Researcher: The target is a putative transcriptional regulator with C-terminal CBS domains, from Nocardioidaceae.

Target sequence: MDTENLSSAAPVRVRDIMSPQPVTVRADAPLATVARLLARHAITAVPVVDDHGRVVGVLSEADVLRHDRMGDPAMAVMGTVVALVHPETELAELRRILGTTLVKSVPVVDAADHVVGMVSRSDVVRDLVGHEAGDGPAVEQ

Starting minibinder: SEIIKQQIRQLRRRLEYLVKSKYFKNFKKEYQSAPSEEAKEEVLNKFIEKIFKNFTKNLPEKLKKELREKAIRLMREKFLKELQ

Predicted structure:
Amino acid sequence: MDTENLSSAAPVRVRDIMSPQPVTVRADAPLATVARLLARHAITAVPVVDDHGRVVGVLSEADVLRHDRMGDPAMAVMGTVVALVHPETELAELRRILGTTLVKSVPVVDAADHVVGMVSRSDVVRDLVGHEAGDGPAVEQ
Amino acid sequence: SEIIKQQIRQLRRRLEYLVKSKYFKNFKKEYQSAPSEEAKEEVLNKFIEKIFKNFTKNLPEKLKKELREKAIRLMREKFLKELQ
Repeated sequence: MDTENLSSAAPVRVRDIMSPQPVTVRADAPLATVARLLARHAITAVPVVDDHGRVVGVLSEADVLRHDRMGDPAMAVMGTVVALVHPETELAELRRILGTTLVKSVPVVDAADHVVGMVSRSDVVRDLVGHEAGDGPAVEQ
Repeated sequence: SEIIKQQIRQLRRRLEYLVKSKYFKNFKKEYQSAPSEEAKEEVLNKFIEKIFKNFTKNLPEKLKKELREKAIRLMREKFLKELQ
């Protein structure tokens, strides 16, 4: 056991698998705009941001479908973001959050809560498949 | 819990944006037009409940209950300051 301590690769971080520069909407955007962006980008939810790009809520397809006044602003309808992660968050922590909160995707924010990315269950699964396909024997821990 | 701390942080940020919005200006007009102090309190409480309901709609009931007292206190404090 001559441990040069060369051994383990750095843990996978959220920044390694996230979608950077996600679609967002401003809090004053009308729901018609939100609906168009959800459809155009084929996404089921979008972070709502303030004037500084900081997360203030989330709107989903379900929120749009339930609401009948498409001129109302996102801030009137949006809900809280249940979970947030950071680019530095380790994959193990992300998996725990996704497993315990039942959310399908989470915004990635910097230290000042600016939205810098989005990461989903699909992103995690894709990473697991890629690791399995390319892995040699792992060194430890 | 750390989830509660996150939710309070998000609520604070929402309130800073909300109080500058036309949405809040409309509430402010309704509040100021109310005919008595009792009516003003009713308008305020109704608005707080609406914001809380929408803010928490994605949370399980246990978290809503845990968050409620702190969230209502925070909203009431912020809104009364803006109504001065």

Modeller: All the structures and binding outcomes we discuss are computed predictions, not measurements.

Researcher: Does p.Tyr17Val make the binder less effective at binding the target?

Modeller: No, it is predicted to be far more effective. In the binder's first helix, Tyr17 lies against target Ala27, Asp50 and Met75, whereas valine touches only Asp50. Fewer contacts hardly explain a gain, but the site may be too cramped for an aromatic ring. This design becomes the reference, the best so far, on which further substitutions are made.

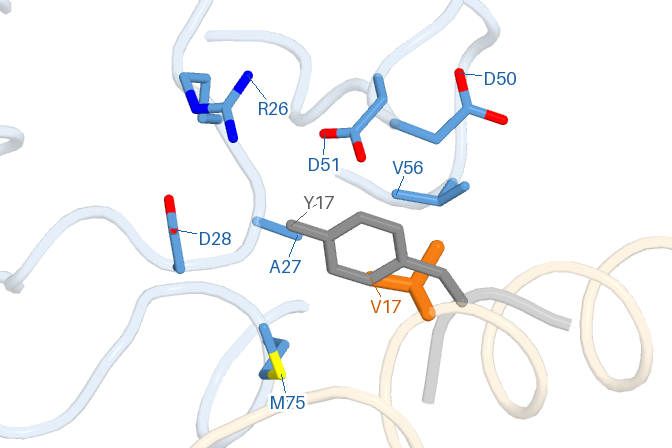
Substitution p.Tyr17Val, old side chain gray and new orange, with target residues including Ala27, Asp50 and Met75 in blue. These views use one predicted model apiece and draw its polar contacts as dashes; the text counts only contacts that most of the models share.

Researcher: What's the likely effect of p.Arg13Lys/p.Asn54Met?

Modeller: Likely a loss in binding. Lysine keeps the first-helix salt bridge to target Asp113 but gives up packing against target Val56. In the third helix, methionine cannot reproduce asparagine's hydrogen bond to the target's Ala76 backbone. Binder Gln10 and Asn58 also lose hydrogen bonds. Either substitution could be responsible.

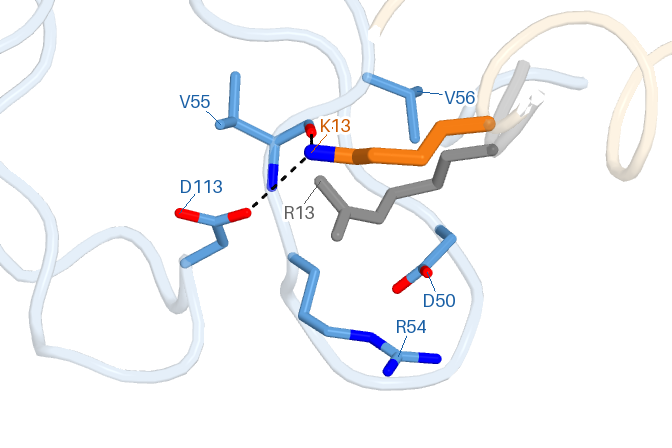
Substitution p.Arg13Lys beside target Val55, Val56 and Asp113.

Researcher: I'm tempted to drop p.Arg14His from the panel. Would that mean missing a better binder?

Modeller: No, drop it; predicted binding declines. From the first helix, Arg14 hydrogen-bonds to the backbone of target Met75 and Met78. The shorter histidine still touches Met78 but makes neither bond, so it may occupy space while offering little in return.

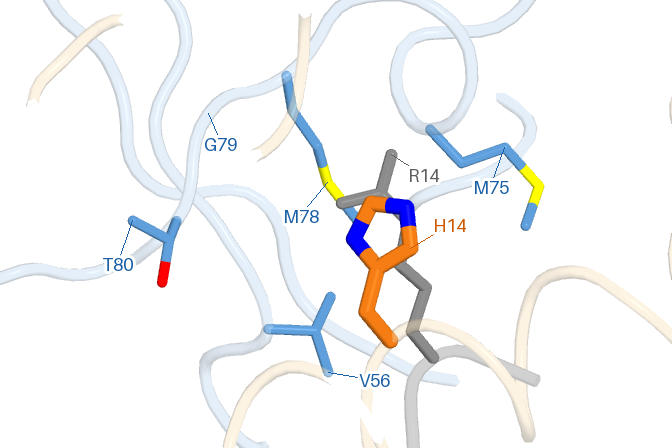
Substitution p.Arg14His near target Met75 and Met78.

Researcher: Tighter or looser binding after p.Gln10Ile?

Modeller: Tighter, as modelled. This first-helix position trades hydrogen bonds with target Thr80 and the Val81 backbone for packing against target Val56. Covering a nonpolar surface may be worth more than bonds that water can also supply. Nearby, binder Gln6 meets target Leu84, and binder Arg9 gains a salt bridge to target Asp113. The reference now carries Ile10 and Val17.

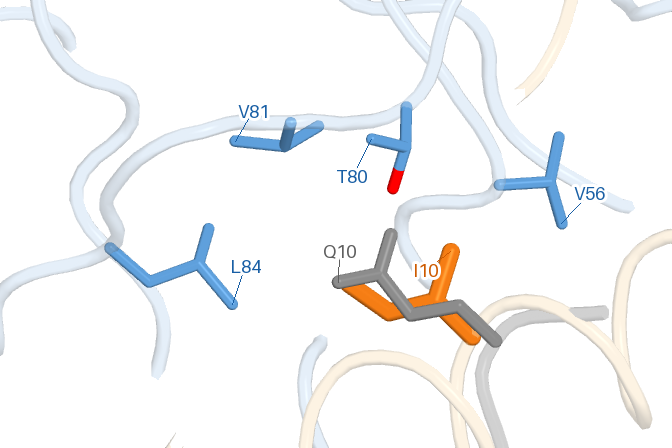
Substitution p.Gln10Ile among target Val56, Thr80, Val81 and Leu84.

Researcher: Relative to the reference, would p.Tyr23Thr be expected to raise or lower binding?

Modeller: Lower it, most likely. Tyr23, in the binder's second helix, rests on target Met75 and Ala76. Threonine loses both contacts and only grazes target Pro73, which suggests it is too short to cover this patch.

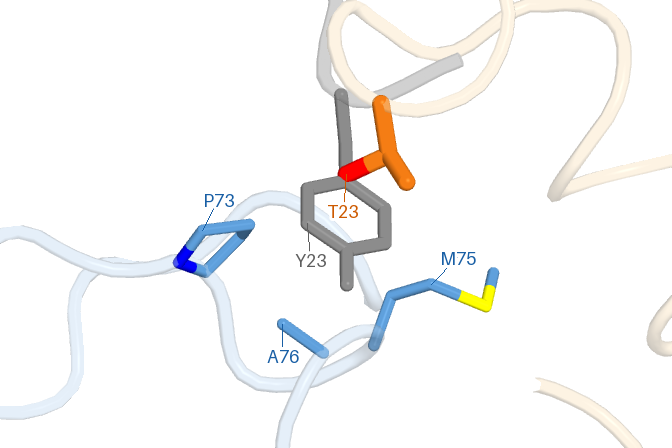
Substitution p.Tyr23Thr with target Pro73, Met75 and Ala76.

Researcher: Briefly: p.Arg13Lys alone, and binding?

Modeller: It impairs predicted binding. Binder Arg13 lies against target Asp50, Arg54, Val56 and Asp113, hydrogen-bonds to the target's Val55 backbone and pairs with Asp113's charge. Lysine retains only the Asp113 interactions. Positive charge alone seems insufficient without arginine's broad, flat guanidinium group.

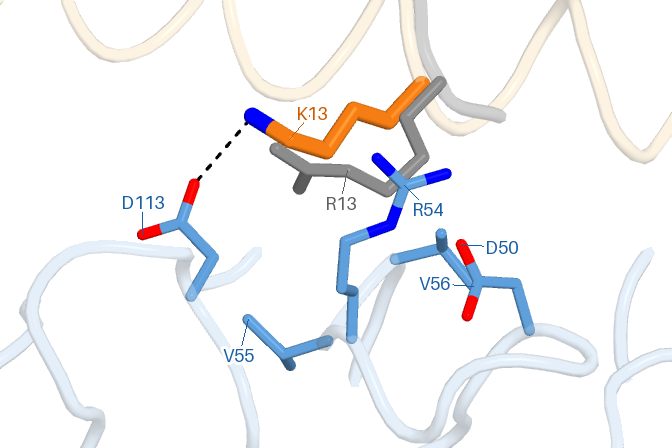
Substitution p.Arg13Lys among target Asp50, Arg54, Val55, Val56 and Asp113.

Researcher: Does p.Gln7Asn/p.Arg9Tyr render the binder less effective?

Modeller: Yes, less effective in the prediction. Both sit in the first helix. Asparagine keeps the hydrogen bond to target Thr80 but, being one carbon shorter, misses the target's Val81 backbone. Uncharged tyrosine forfeits the salt bridge to target Asp113. This design cannot separate the two effects.

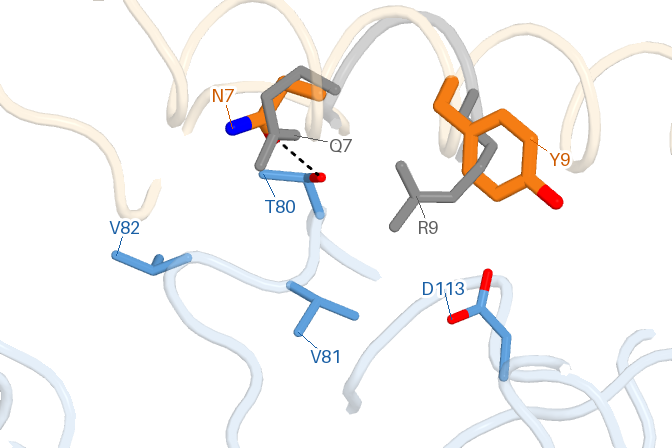
Substitutions p.Gln7Asn/p.Arg9Tyr with target Thr80, Val81 and Asp113.

Researcher: What is p.Lys57Ala likely to do?

Modeller: A large loss in binding is expected. From a binder loop, Lys57 forms a salt bridge with target Asp63, hydrogen-bonds to the target's Val77 backbone and touches its Gly79. Alanine makes no lasting contact. Nothing else shifts, pointing to the long, charged side chain as an anchor.

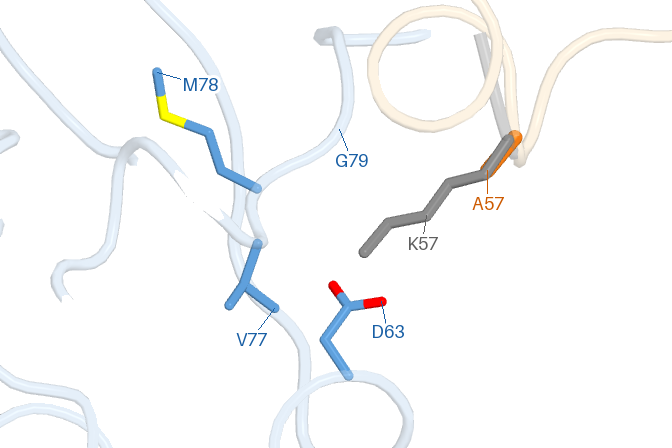
Substitution p.Lys57Ala near target Asp63, Val77 and Gly79.

Researcher: Would I miss a better binder by leaving out p.Tyr23Ile/p.Asn54Lys?

Modeller: No, computed binding falls sharply. Isoleucine loses tyrosine's hold on target Met75 and Ala76, although lysine preserves the bond to the Ala76 backbone. Binder Gln7 and Arg14 also lose hydrogen bonds to target Thr80 and Met78, respectively. The result fits a need for the ring at position 23, but lysine may share the blame.

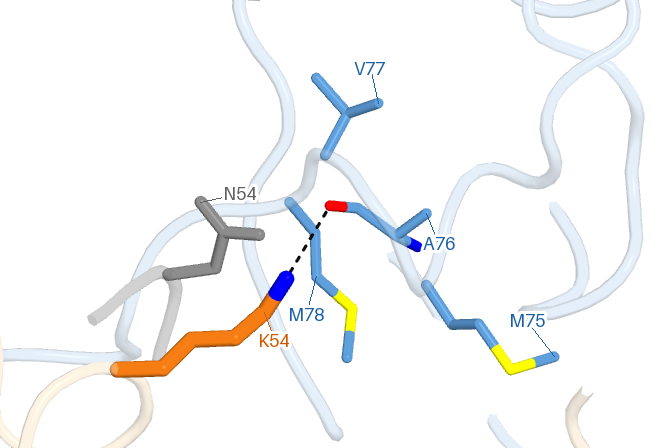
Substitution p.Asn54Lys beside target Met75, Ala76 and Val77.

Researcher: Is binding tighter or looser with p.Arg14Ala/p.Phe55Leu?

Modeller: Tighter, by prediction. Alanine surrenders arginine's hydrogen bond and packing at target Met78. Leucine, in the third helix, now lies against that methionine and keeps the backbone-to-backbone bond with target Thr80. Binder Ile10 and Val17 gain contacts with target Val81 and Met75, respectively. Smaller side chains may let the surfaces settle together, though neither substitution can be credited alone. Both join the reference.

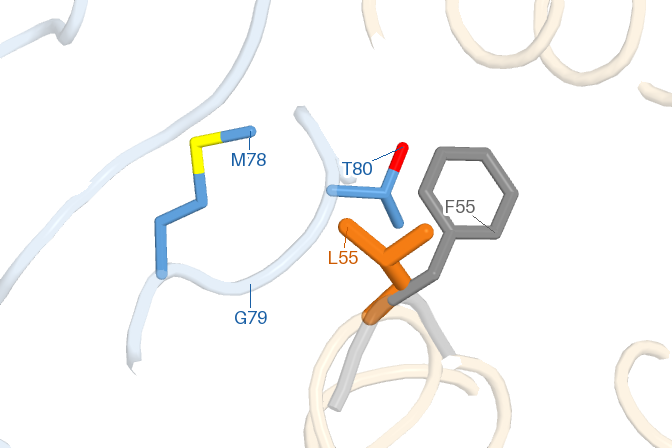
Substitution p.Phe55Leu alongside target Met78, Gly79 and Thr80.

Researcher: Against that reference, should p.Arg13Ile raise or lower binding?

Modeller: It is expected to lower it. Isoleucine still touches target Arg54 and Val56, but can form neither the salt bridge to target Asp113 nor the bond to the target's Val55 backbone. Removing a positive charge from beside target Arg54 apparently does not compensate.

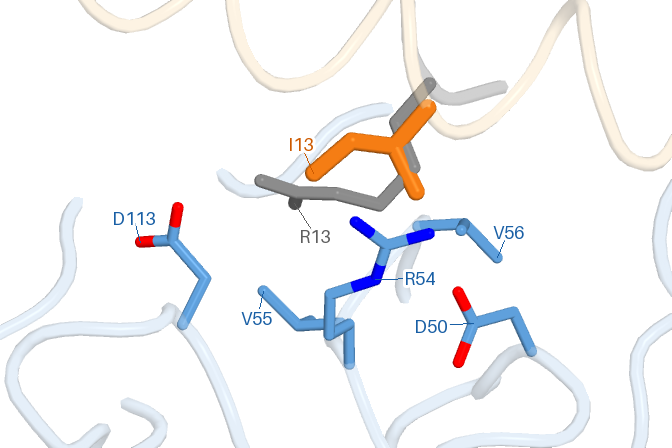
Substitution p.Arg13Ile with target Arg54, Val55, Val56 and Asp113.

Researcher: In brief, what does p.Gln6Val/p.Asn54Phe do to binding?

Modeller: It greatly impairs modelled binding. In the first helix, valine scarcely reaches target Leu84, where glutamine rests. Phenylalanine loses the hydrogen bond to the target's Ala76 backbone and finds little packing in exchange. Binder Ile10 also slips off target Val81. How the cost divides between the substitutions is unclear.

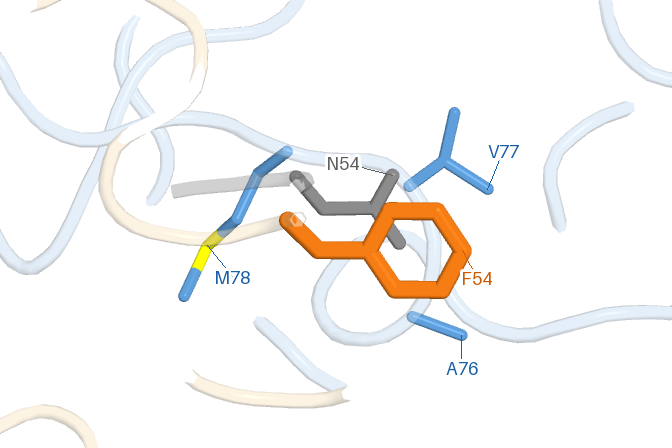
Substitution p.Asn54Phe near target Ala76, Val77 and Met78.

Researcher: Is the binder less effective with p.Ile10Tyr?

Modeller: Yes, predicted binding is much weaker. Isoleucine fits against target Val56 and Val81; tyrosine keeps Val81 but exchanges Val56 for target Leu84. Meanwhile, binder Gln6 loses Leu84 and binder Leu59 loses target Val82. The larger ring probably disturbs the surrounding fit.

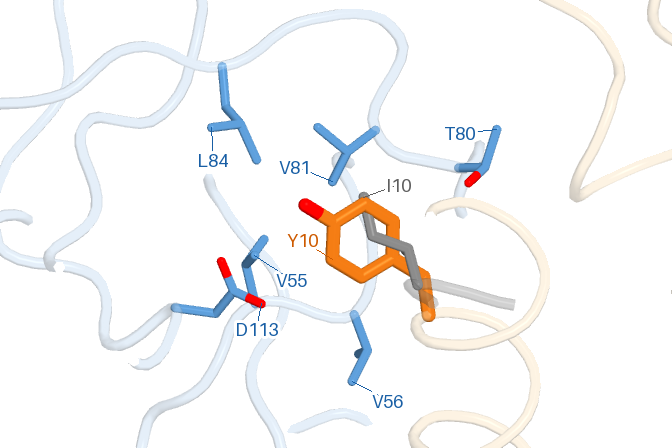
Substitution p.Ile10Tyr among target Val56, Val81 and Leu84.

Researcher: What effect should I expect from p.Val17Leu?

Modeller: Likely a loss in binding. Leucine stays against target Asp50 but contacts target Val56 in place of Met75. Since valine also outperforms tyrosine here, the site seems to prefer a compact side chain.

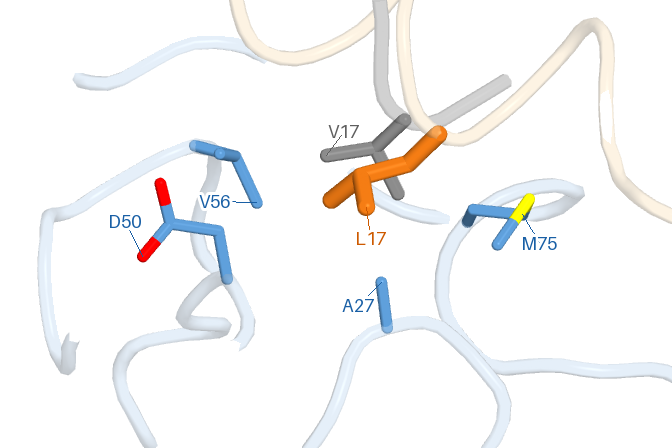
Substitution p.Val17Leu with target Asp50, Val56 and Met75.

Researcher: If I drop p.Arg9Leu, am I passing over a better binder?

Modeller: No, binding is predicted to decline. Leucine cannot replace arginine's salt bridge and hardly reaches target Asp113, while binder Val17 loses contact with target Met75. As tyrosine at position 9 also belongs to a poorer design, the charge pair probably matters.

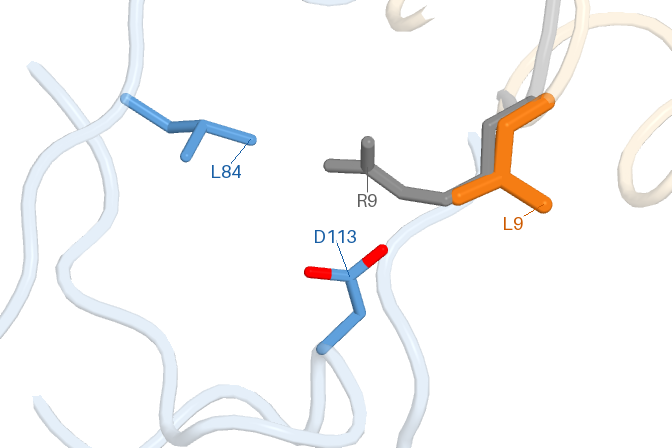
Substitution p.Arg9Leu near target Leu84 and Asp113.

Researcher: Tighter or looser after p.Gln6Arg/p.Leu55Phe?

Modeller: Neither, really, in the prediction. Arginine keeps the contact with target Leu84 and adds a hydrogen bond to the target's Val82 backbone. The restored phenylalanine leans on target Thr80 instead of Met78, with its backbone bond intact. The substitutions could each be neutral or could cancel out. The reference stays as it is.

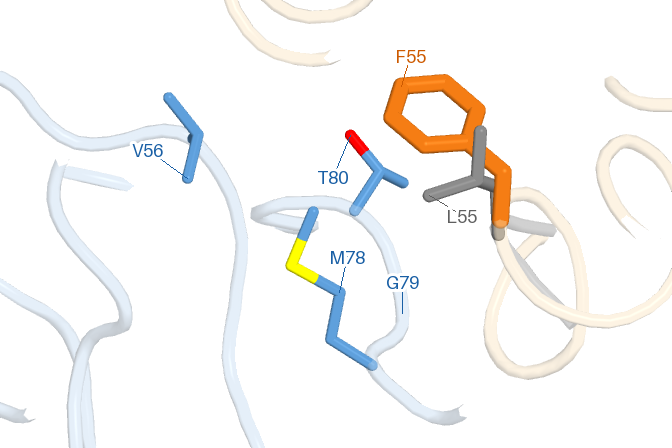
Substitution p.Leu55Phe beside target Met78, Gly79 and Thr80.

Researcher: Would p.Gln7Asn/p.Arg13Ile raise or lower binding relative to the reference?

Modeller: Lower it, by a large predicted margin. Asparagine again misses the target's Val81 backbone, and isoleucine loses the polar links to target Val55 and Asp113. The drop exceeds that for p.Arg13Ile alone, suggesting that asparagine adds a cost in this combination.

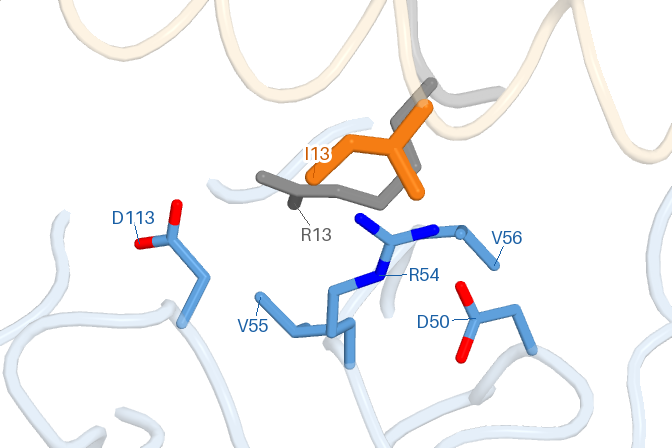
Substitution p.Arg13Ile among target Arg54, Val55, Val56 and Asp113.

Researcher: Briefly: p.Gln7Leu and binding?

Modeller: No real effect is predicted. Leucine replaces glutamine's hydrogen bonds to target Thr80 and Val81 with packing against Thr80. Those bonds therefore seem dispensable when a nonpolar contact takes their place. The reference keeps glutamine.

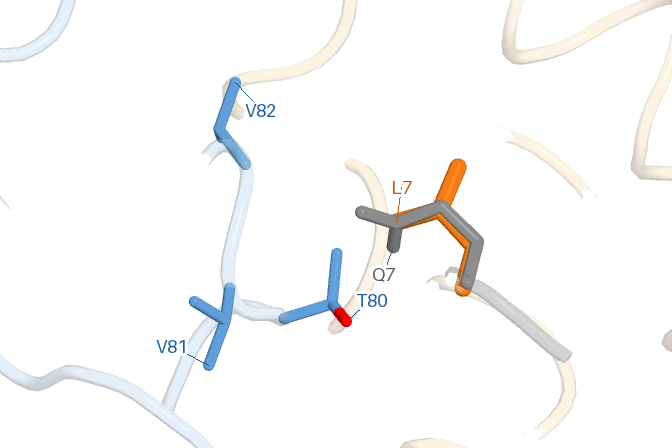
Substitution p.Gln7Leu alongside target Thr80, Val81 and Val82.

Researcher: Does p.Ala14Glu make the binder less effective?

Modeller: Yes, far less effective as modelled. Glutamate presses against target Val56 and Met78, which alanine only brushes, and binder Val17 loses target Met75. A carboxylate in these nonpolar surroundings probably sheds water without finding a partner, so added contact need not help.

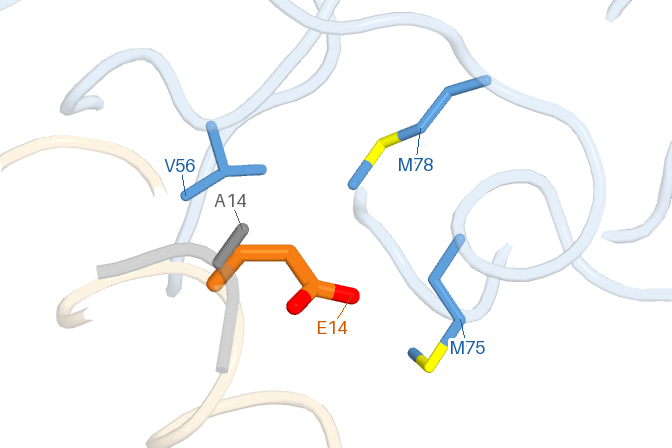
Substitution p.Ala14Glu near target Val56, Met75 and Met78.

Researcher: Which design is best overall?

Modeller: The one carrying p.Gln10Ile/p.Arg14Ala/p.Tyr17Val/p.Phe55Leu. It is predicted to bind far better than the start, and its interface is modelled with confidence.

Its sequence is: SEIIKQQIRILRRALEVLVKSKYFKNFKKEYQSAPSEEAKEEVLNKFIEKIFKNLTKNLPEKLKKELREKAIRLMREKFLKELQ

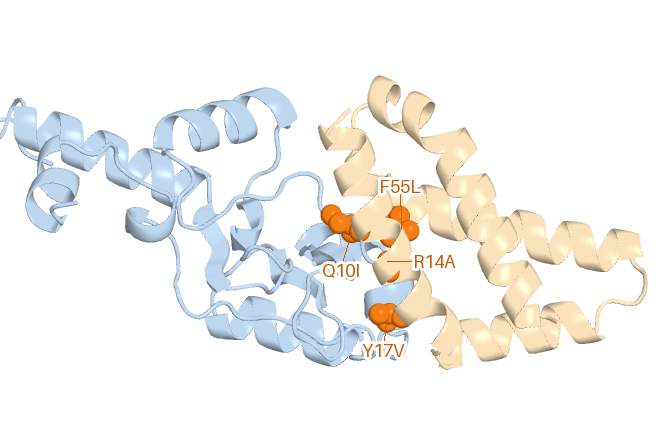
The final complex, with the target pale blue, the binder pale orange and side chains that differ from the start as orange spheres.

Researcher: So what does this target want from a binder?

Modeller: The predictions favor modestly sized nonpolar side chains facing target Val56, Met75, Met78 and Val81. On the binder, that means isoleucine at 10, valine at 17, and alanine at 14 with leucine at 55, the last two supported only as a pair.

Around them, they favor binder Arg9 and Arg13 for target Asp113, binder Lys57 for target Asp63, and binder Tyr23 over target Ala76. Keeping binder Asn54 looks prudent, though it is never changed alone, while position 7 accepts glutamine or leucine.

They argue against larger residues at binder position 17, tyrosine at 10, histidine or glutamate at 14, a smaller side chain at 23, and removing the positive charges at 9, 13 or 57. At 13, even lysine falls short of arginine.